Nanobody mutants against a gammaproteobacterial N-acetyltransferase domain-containing protein

Target sequence: MHIRAYRDSDLPLLCQIFLRAVRETASRDYTPGQIAAWAQVDETRWRQKLADSIGLVAVVNSQPVGFITAIGTHIDLLFVSPDRARQGIGGALIEALCVQYPAQILTVDASITAKPCFTAHGFKVVAEQRVAARGEWFINYRMEKRVALR

Starting nanobody sequence: EVQLLESGGGLVQAGDSLRLSCAASGRGFSTYTFGWFRQAPGKEREFVAAISWNGDDTYYADSVKGRFTISRDNAKNTVYLQMNSLKPEDTAIYYCAADTLMGPFISFKVDSYPYWGQGTQVTVSS

The site had a helical side, including the target's Trp38 and Arg45 to Asp52, and a side made of strands and a loop, including His74, Asp76 and Gln129 to Phe138. The nanobody's CDR3 reached both, with CDR1 against the helical side and CDR2 at the edges. Numbering ran sequentially along each chain, without an antibody scheme. All structures and binding effects here came from modelling, and experiments might show otherwise.

The first mutant changed the binder's phenylalanine 105 to valine. This CDR3 ring had nestled among the target's Trp38, Val131, Ala133 and Phe138. The replacement was predicted to be severely damaging. Valine reached only Val131, and was probably too short to fill the hydrophobic pocket. The starting design remained the running best.

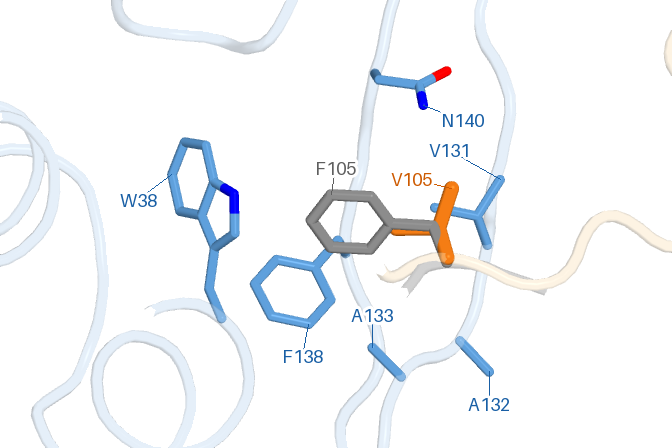
Phenylalanine 105 to valine near target Trp38, Val131, Ala133 and Phe138, with the old side chain gray, the new one orange and target residues blue. Throughout, dashed lines are the polar contacts of just the one model drawn; the text counts only contacts that most of the models share.

Next, CDR3 threonine 100 went to isoleucine and isoleucine 106 to glycine. Their backbones had hydrogen-bonded to the target's Lys49 and Ala132, respectively. Heavy damage was predicted, and the mutant could not be placed reliably on the target. Glycine may have loosened the backbone pairing with Ala132, but neither replacement could be blamed individually.

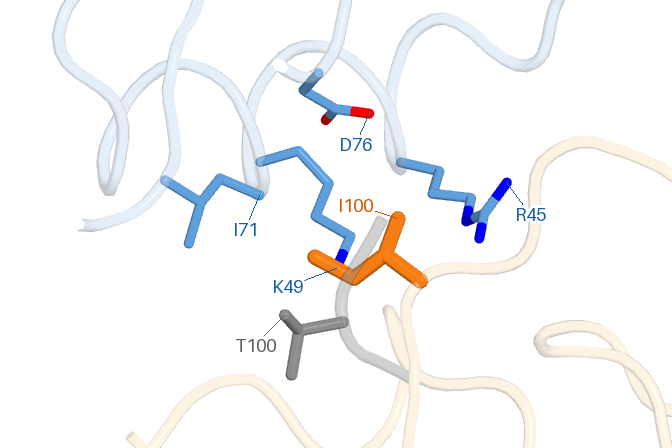
Threonine 100 to isoleucine, laid onto the earlier design's pose, near target Arg45, Lys49, Ile71 and Asp76.

Threonine 100 to asparagine altered the same Lys49-bonding residue on its own. This was predicted to be advantageous. The bond to Lys49 persisted, and the binder's Gly103 gained a backbone hydrogen bond to the target's Arg45. Asparagine may have favored a better loop shape, though the contacts did not establish this. The Asn100 mutant became the running best.

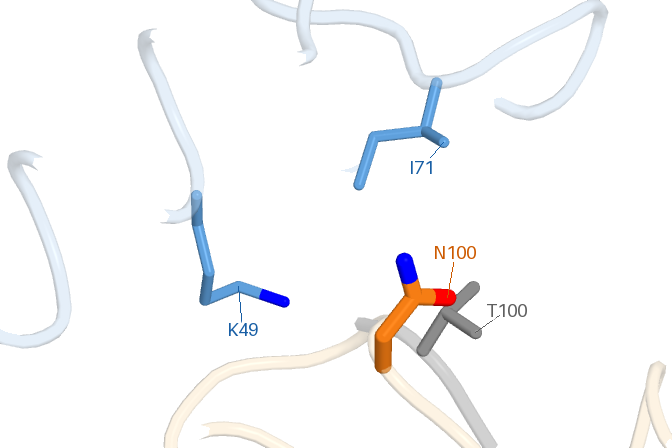
Threonine 100 to asparagine beside target Lys49 and Ile71.

In CDR1, threonine 31 was changed to tyrosine. It had rested against the target's Arg45, Gln48 and Lys49, bonding to Arg45 through its backbone. The replacement was predicted to be tolerated. Tyrosine gave up Arg45 but hydrogen-bonded to Asp52, while some CDR3 contacts shifted. Gains and losses apparently balanced, and Thr31 stayed.

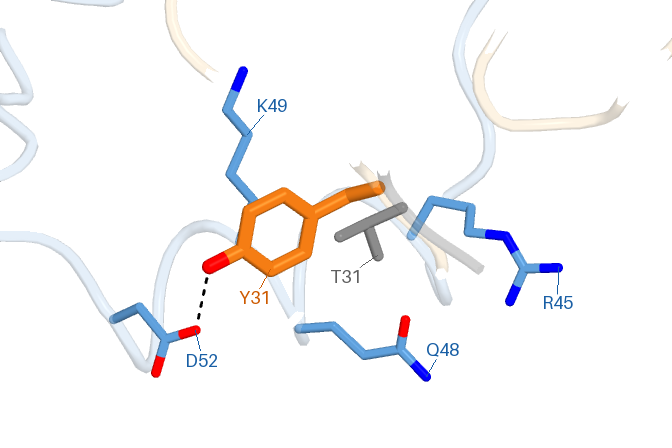
Threonine 31 to tyrosine along target Arg45, Gln48, Lys49 and Asp52.

The following mutant combined leucine 101 to tyrosine with phenylalanine 105 to valine. In the running best, this CDR3 leucine lay against the target's Ile71 and His74, and Phe105 occupied its pocket. The pair was predicted to be damaging. Tyr101 kept leucine's partners and added backbone bonds to Arg45 and Lys49, but Val105 again reached only Val131. Given its earlier result, valine was the likelier cause.

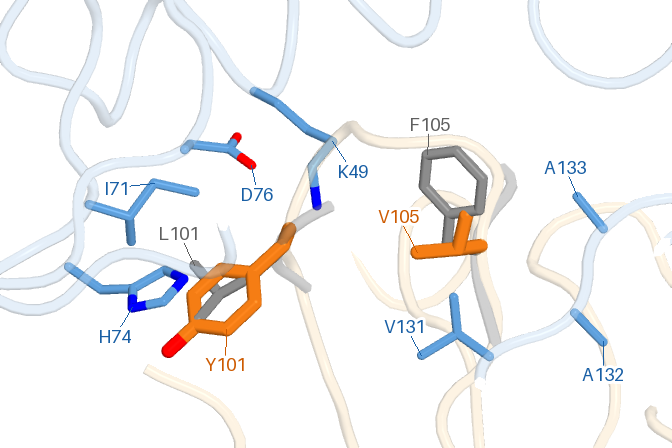
Leucine 101 to tyrosine and phenylalanine 105 to valine, with target Lys49, Ile71, His74 and Val131.

Tyrosine 59 to valine, in CDR2, came with proline 104 to isoleucine, in CDR3. The tyrosine had covered the target's Ala132 and hydrogen-bonded to the backbone of Arg134 and Gly135, while the proline touched Trp38, Ala133 and Arg134. The prediction was that the mutant would be damaging. Ile104 kept proline's partners, but Val59 merely grazed Ala132, and the salt bridge from binder Arg27 to target Asp52 disappeared. Either the shorter side chain at 59 or the loss of proline's rigidity could have contributed.

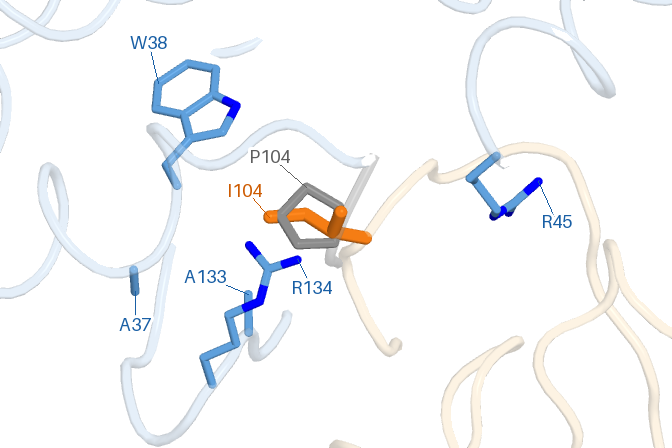
Proline 104 to isoleucine near target Trp38, Ala133 and Arg134.

Arginine 27 to lysine was then paired with phenylalanine 105 to threonine. The CDR1 arginine had formed the salt bridge to the target's Asp52, and the phenylalanine had sat between Trp38 and Phe138. These replacements were predicted to be damaging. Lys27 found no lasting partner, and Thr105 touched only Val131. A small polar residue seemed ill suited to the pocket, although the lost salt bridge may also have mattered.

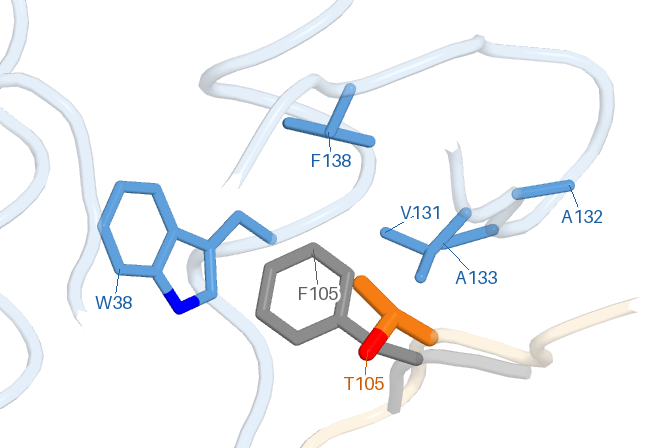
Phenylalanine 105 to threonine among target Trp38, Val131, Ala133 and Phe138.

Another mutant took aspartate 57 to asparagine and serine 112 to arginine. The CDR2 aspartate had lain against the target's Arg134, and the CDR3 serine had hydrogen-bonded to Gln129. Together they were predicted to be strongly damaging. Asn57 still touched Arg134, while Arg112 kept the Gln129 bond and formed a salt bridge with Asp109, but approached the positively charged Arg142. Removing a negative charge and adding a positive one near target arginines may have outweighed the new bridge.

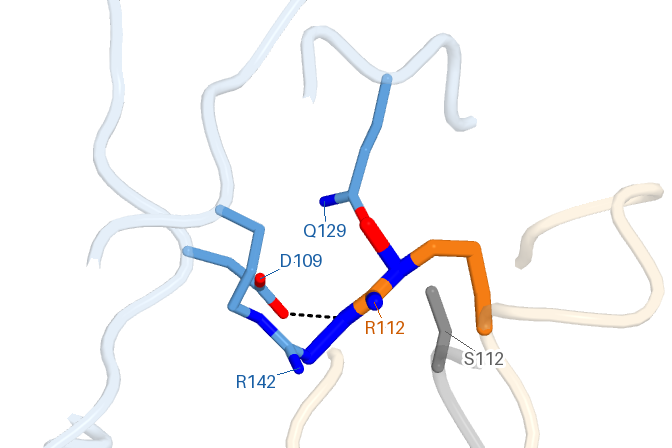
Serine 112 to arginine with target Asp109, Gln129 and Arg142.

Tyrosine 59 to glutamate and proline 104 to arginine replaced the binder residues on either side of the target's Ala132 to Gly135 stretch, the proline also touching Trp38. This pair was predicted to be very damaging. Glu59 retained Ala132 without the hydrogen bonds, and Arg104 left Trp38 and only skimmed Ala132, Ala133 and Arg134. Charged side chains may have fitted poorly where rings had been, but their separate effects were unknown.

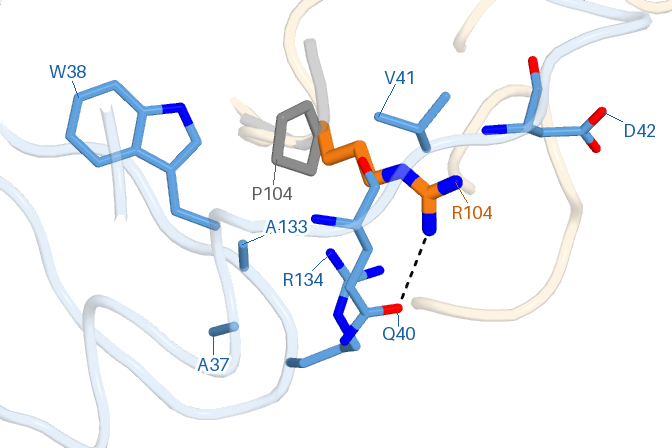
Proline 104 to arginine near target Trp38, Asp42, Ala133 and Arg134.

Within CDR3, methionine 102 went to asparagine and proline 104 to histidine. In the running best, the methionine's backbone bonded to the target's Asp76, and the proline met Trp38, Ala133 and Arg134. The combination was predicted to be tolerated. Asn102 made only glancing contacts, while His104 hydrogen-bonded to the backbone of Gln40 and binder Leu101 gained a backbone bond to His74. These bonds perhaps offset the losses, and the running best stood.

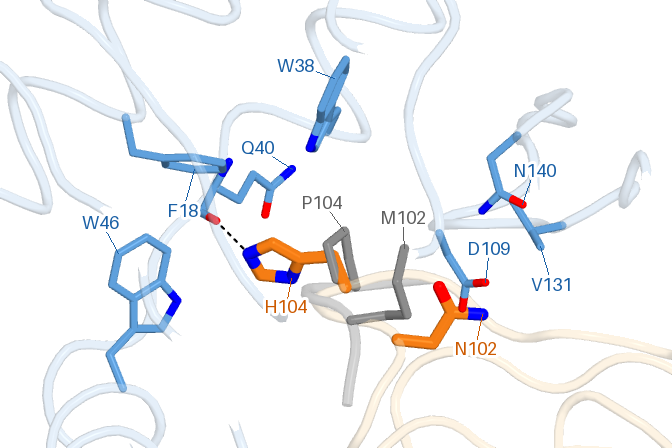
Proline 104 to histidine and methionine 102 to asparagine, with target Trp38, Gln40, Asp109 and Val131.

Serine 112 to arginine was also made alone, replacing the hydroxyl that bonded to the target's Gln129. It was predicted to be tolerated and was not carried forward. The arginine leaned on Gln129, still near Arg142, with no bridge to Asp109. The earlier double mutant's large loss therefore seemed to come from Asn57 or from the combination.

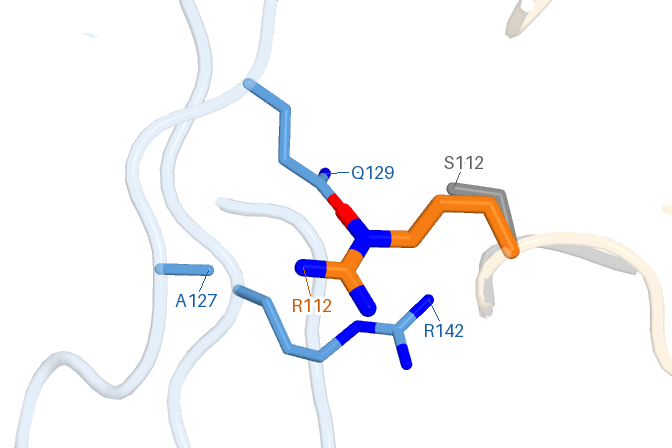
Serine 112 to arginine near target Ala127, Gln129 and Arg142.

Leucine 101 to tyrosine, by itself, altered the side chain resting on the target's Ile71 and His74. The prediction was essentially neutral, so leucine stayed. Tyrosine kept His74, lost Ile71 and bonded to Arg45 through its backbone. The position evidently had room for a ring, which supported attributing the earlier paired loss to Val105.

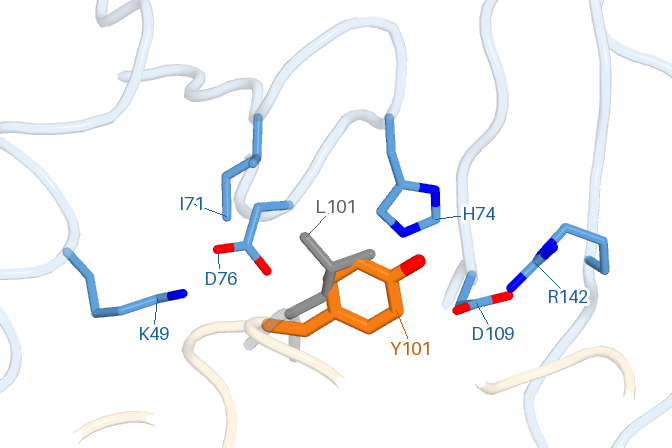
Leucine 101 to tyrosine beside target Lys49, Ile71, His74 and Asp76.

Glycine 28 to threonine accompanied methionine 102 to leucine. The CDR1 glycine had no regular target partner, and the methionine had its backbone bond to Asp76. Both together were predicted to be tolerated, and neither was kept. Thr28 brushed the target's Asp52, while Leu102 lost the bond and settled against Asp109. As with asparagine, the result suggested that position 102 did not strictly need methionine.

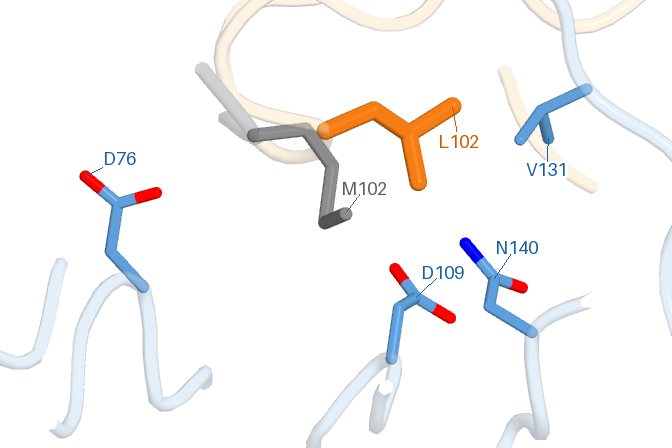
Methionine 102 to leucine near target Asp76, Asp109, Val131 and Asn140.

Phenylalanine 105 to proline changed the residue enclosed by the target's Trp38, Val131, Ala133 and Phe138. The predicted damage was large. Like valine and threonine, proline retained only Val131. New contacts elsewhere did not compensate, which pointed again to an underfilled pocket, possibly worsened by proline's restricted backbone.

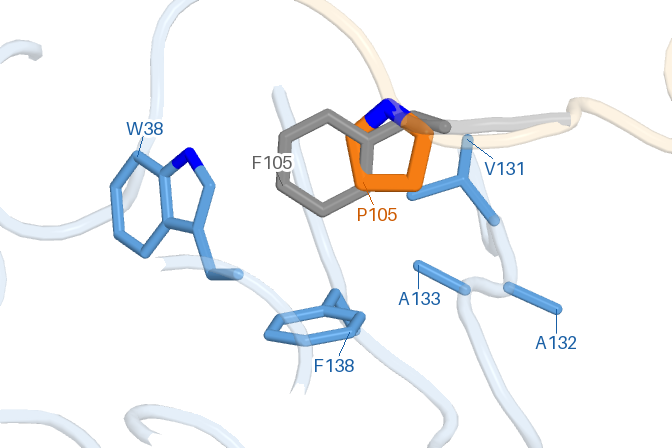
Phenylalanine 105 to proline among target Trp38, Val131, Ala133 and Phe138.

Asparagine 54 to aspartate, in CDR2, was made with serine 107 to methionine, in CDR3. The asparagine had no persistent target contact, and the serine only grazed Val131. The pair was predicted to be advantageous. Met107 lay against the target's Val131, Asp54 lightly touched Arg134, and binder Tyr59 gained contact with Trp137. Added hydrophobic cover and charge complementarity were both plausible reasons, and could not be separated. Binder Gly103 lost its bond to Arg45, so that bond appeared dispensable. This mutant became the running best.

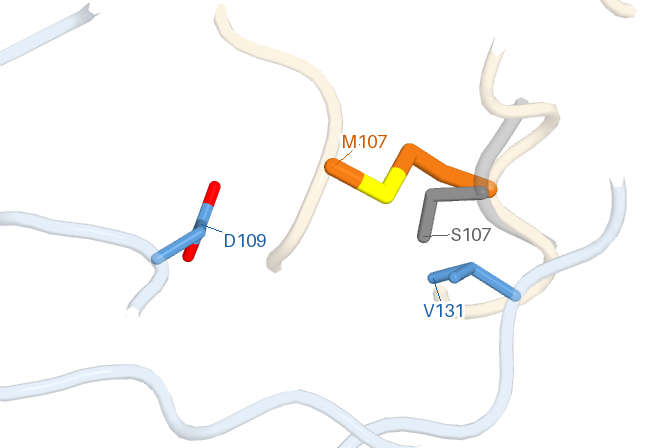
Serine 107 to methionine beside target Asp109 and Val131.

On that background, tyrosine 59 went to methionine and isoleucine 106 to asparagine. The tyrosine had touched the target's Ala132 and Trp137 and bonded to Arg134 and Gly135, while the isoleucine paired backbone to backbone with Ala132. The mutant was predicted to be severely damaging, and no dependable binding arrangement emerged. The same had happened with Gly106, hinting that isoleucine helped hold the strand-like pairing, although it was never replaced alone.

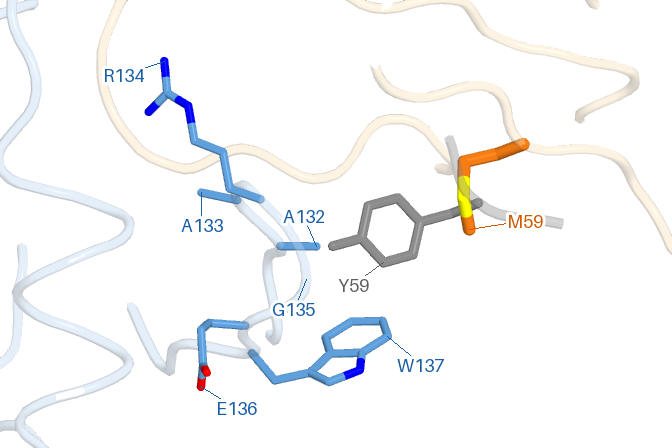
Tyrosine 59 to methionine near target Ala132, Arg134, Gly135 and Trp137.

In CDR2, tryptophan 53 was changed to glutamate and aspartate 57 to tryptophan. Trp53 had rested on the target's Asp42 and Arg45, and Asp57 now bonded to the backbone of Arg134. The exchange was predicted to be tolerated and was not retained. Glu53 formed salt bridges with Arg45 and Lys49, and Trp57 covered Arg134 and Gly135, but binder Thr31 lost Arg45. The new contacts seemed only to repay the old ones, and a negative charge at 57 was apparently not obligatory.

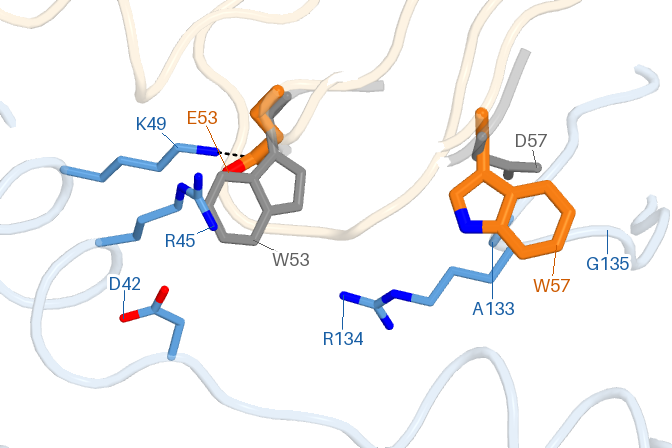
Tryptophan 53 to glutamate and aspartate 57 to tryptophan, with target Asp42, Arg45, Lys49, Arg134 and Gly135.

Tyrosine 59 to arginine replaced the ring that touched the target's Ala132 and Trp137 and bonded to Arg134 and Gly135. Little change was predicted, and tyrosine stayed. Arginine kept only Ala132, while binder Asp54 gained a salt bridge to Arg134 that may have compensated. Tyrosine was thus not indispensable here, and the earlier paired losses could not simply be assigned to position 59.

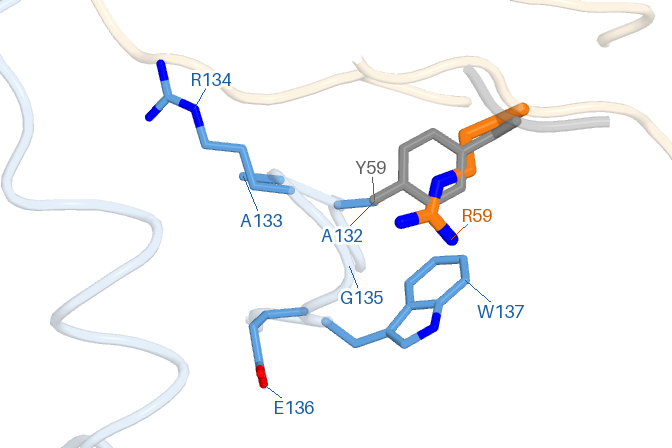
Tyrosine 59 to arginine near target Ala132, Arg134, Gly135 and Trp137.

The best design overall carried asparagine 54 to aspartate, threonine 100 to asparagine and serine 107 to methionine. It was predicted to be far better than the start, with a confidently modelled interface.

Final nanobody sequence: EVQLLESGGGLVQAGDSLRLSCAASGRGFSTYTFGWFRQAPGKEREFVAAISWDGDDTYYADSVKGRFTISRDNAKNTVYLQMNSLKPEDTAIYYCAADNLMGPFIMFKVDSYPYWGQGTQVTVSS

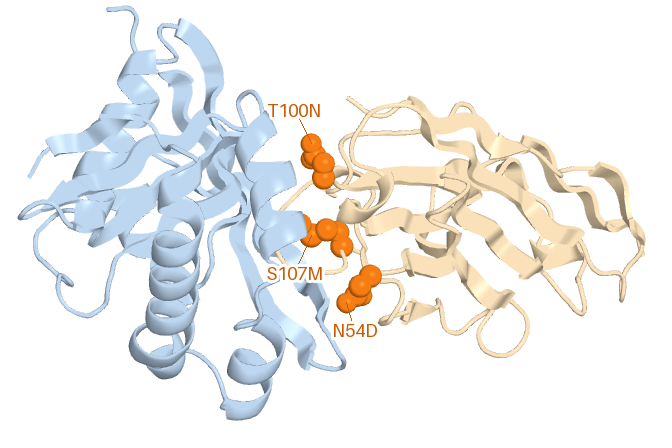
The whole final complex, with the target pale blue, the binder pale orange and side chains that differ from the start as orange spheres.

The predictions favored an interface carried by CDR3. The clearest preference was for a large aromatic side chain at binder position 105, filling the pocket between the target's Trp38, Val131, Ala133 and Phe138. Beside it, they favored keeping Ile106 and its backbone pairing with Ala132, with Phe108 against Trp137. Asparagine was preferred at 100, near the target's Lys49 and Ile71. A hydrophobic methionine at 107 over Val131 and an acidic residue at 54 near Arg134 were favored as a pair.

Binder positions 31, 101 and 112 each accepted a larger side chain without predicted gain, and 59 accepted arginine. Positions 53, 57, 102 and 104 accepted certain paired replacements. The predictions argued most firmly against small residues at 105. With less certainty, because the evidence came from double mutants, they also disfavored glycine or asparagine at 106, glutamate at 59 with arginine at 104, and asparagine at 57 with arginine at 112, a pair that made the binder more positive near the target's Arg134 and Arg142.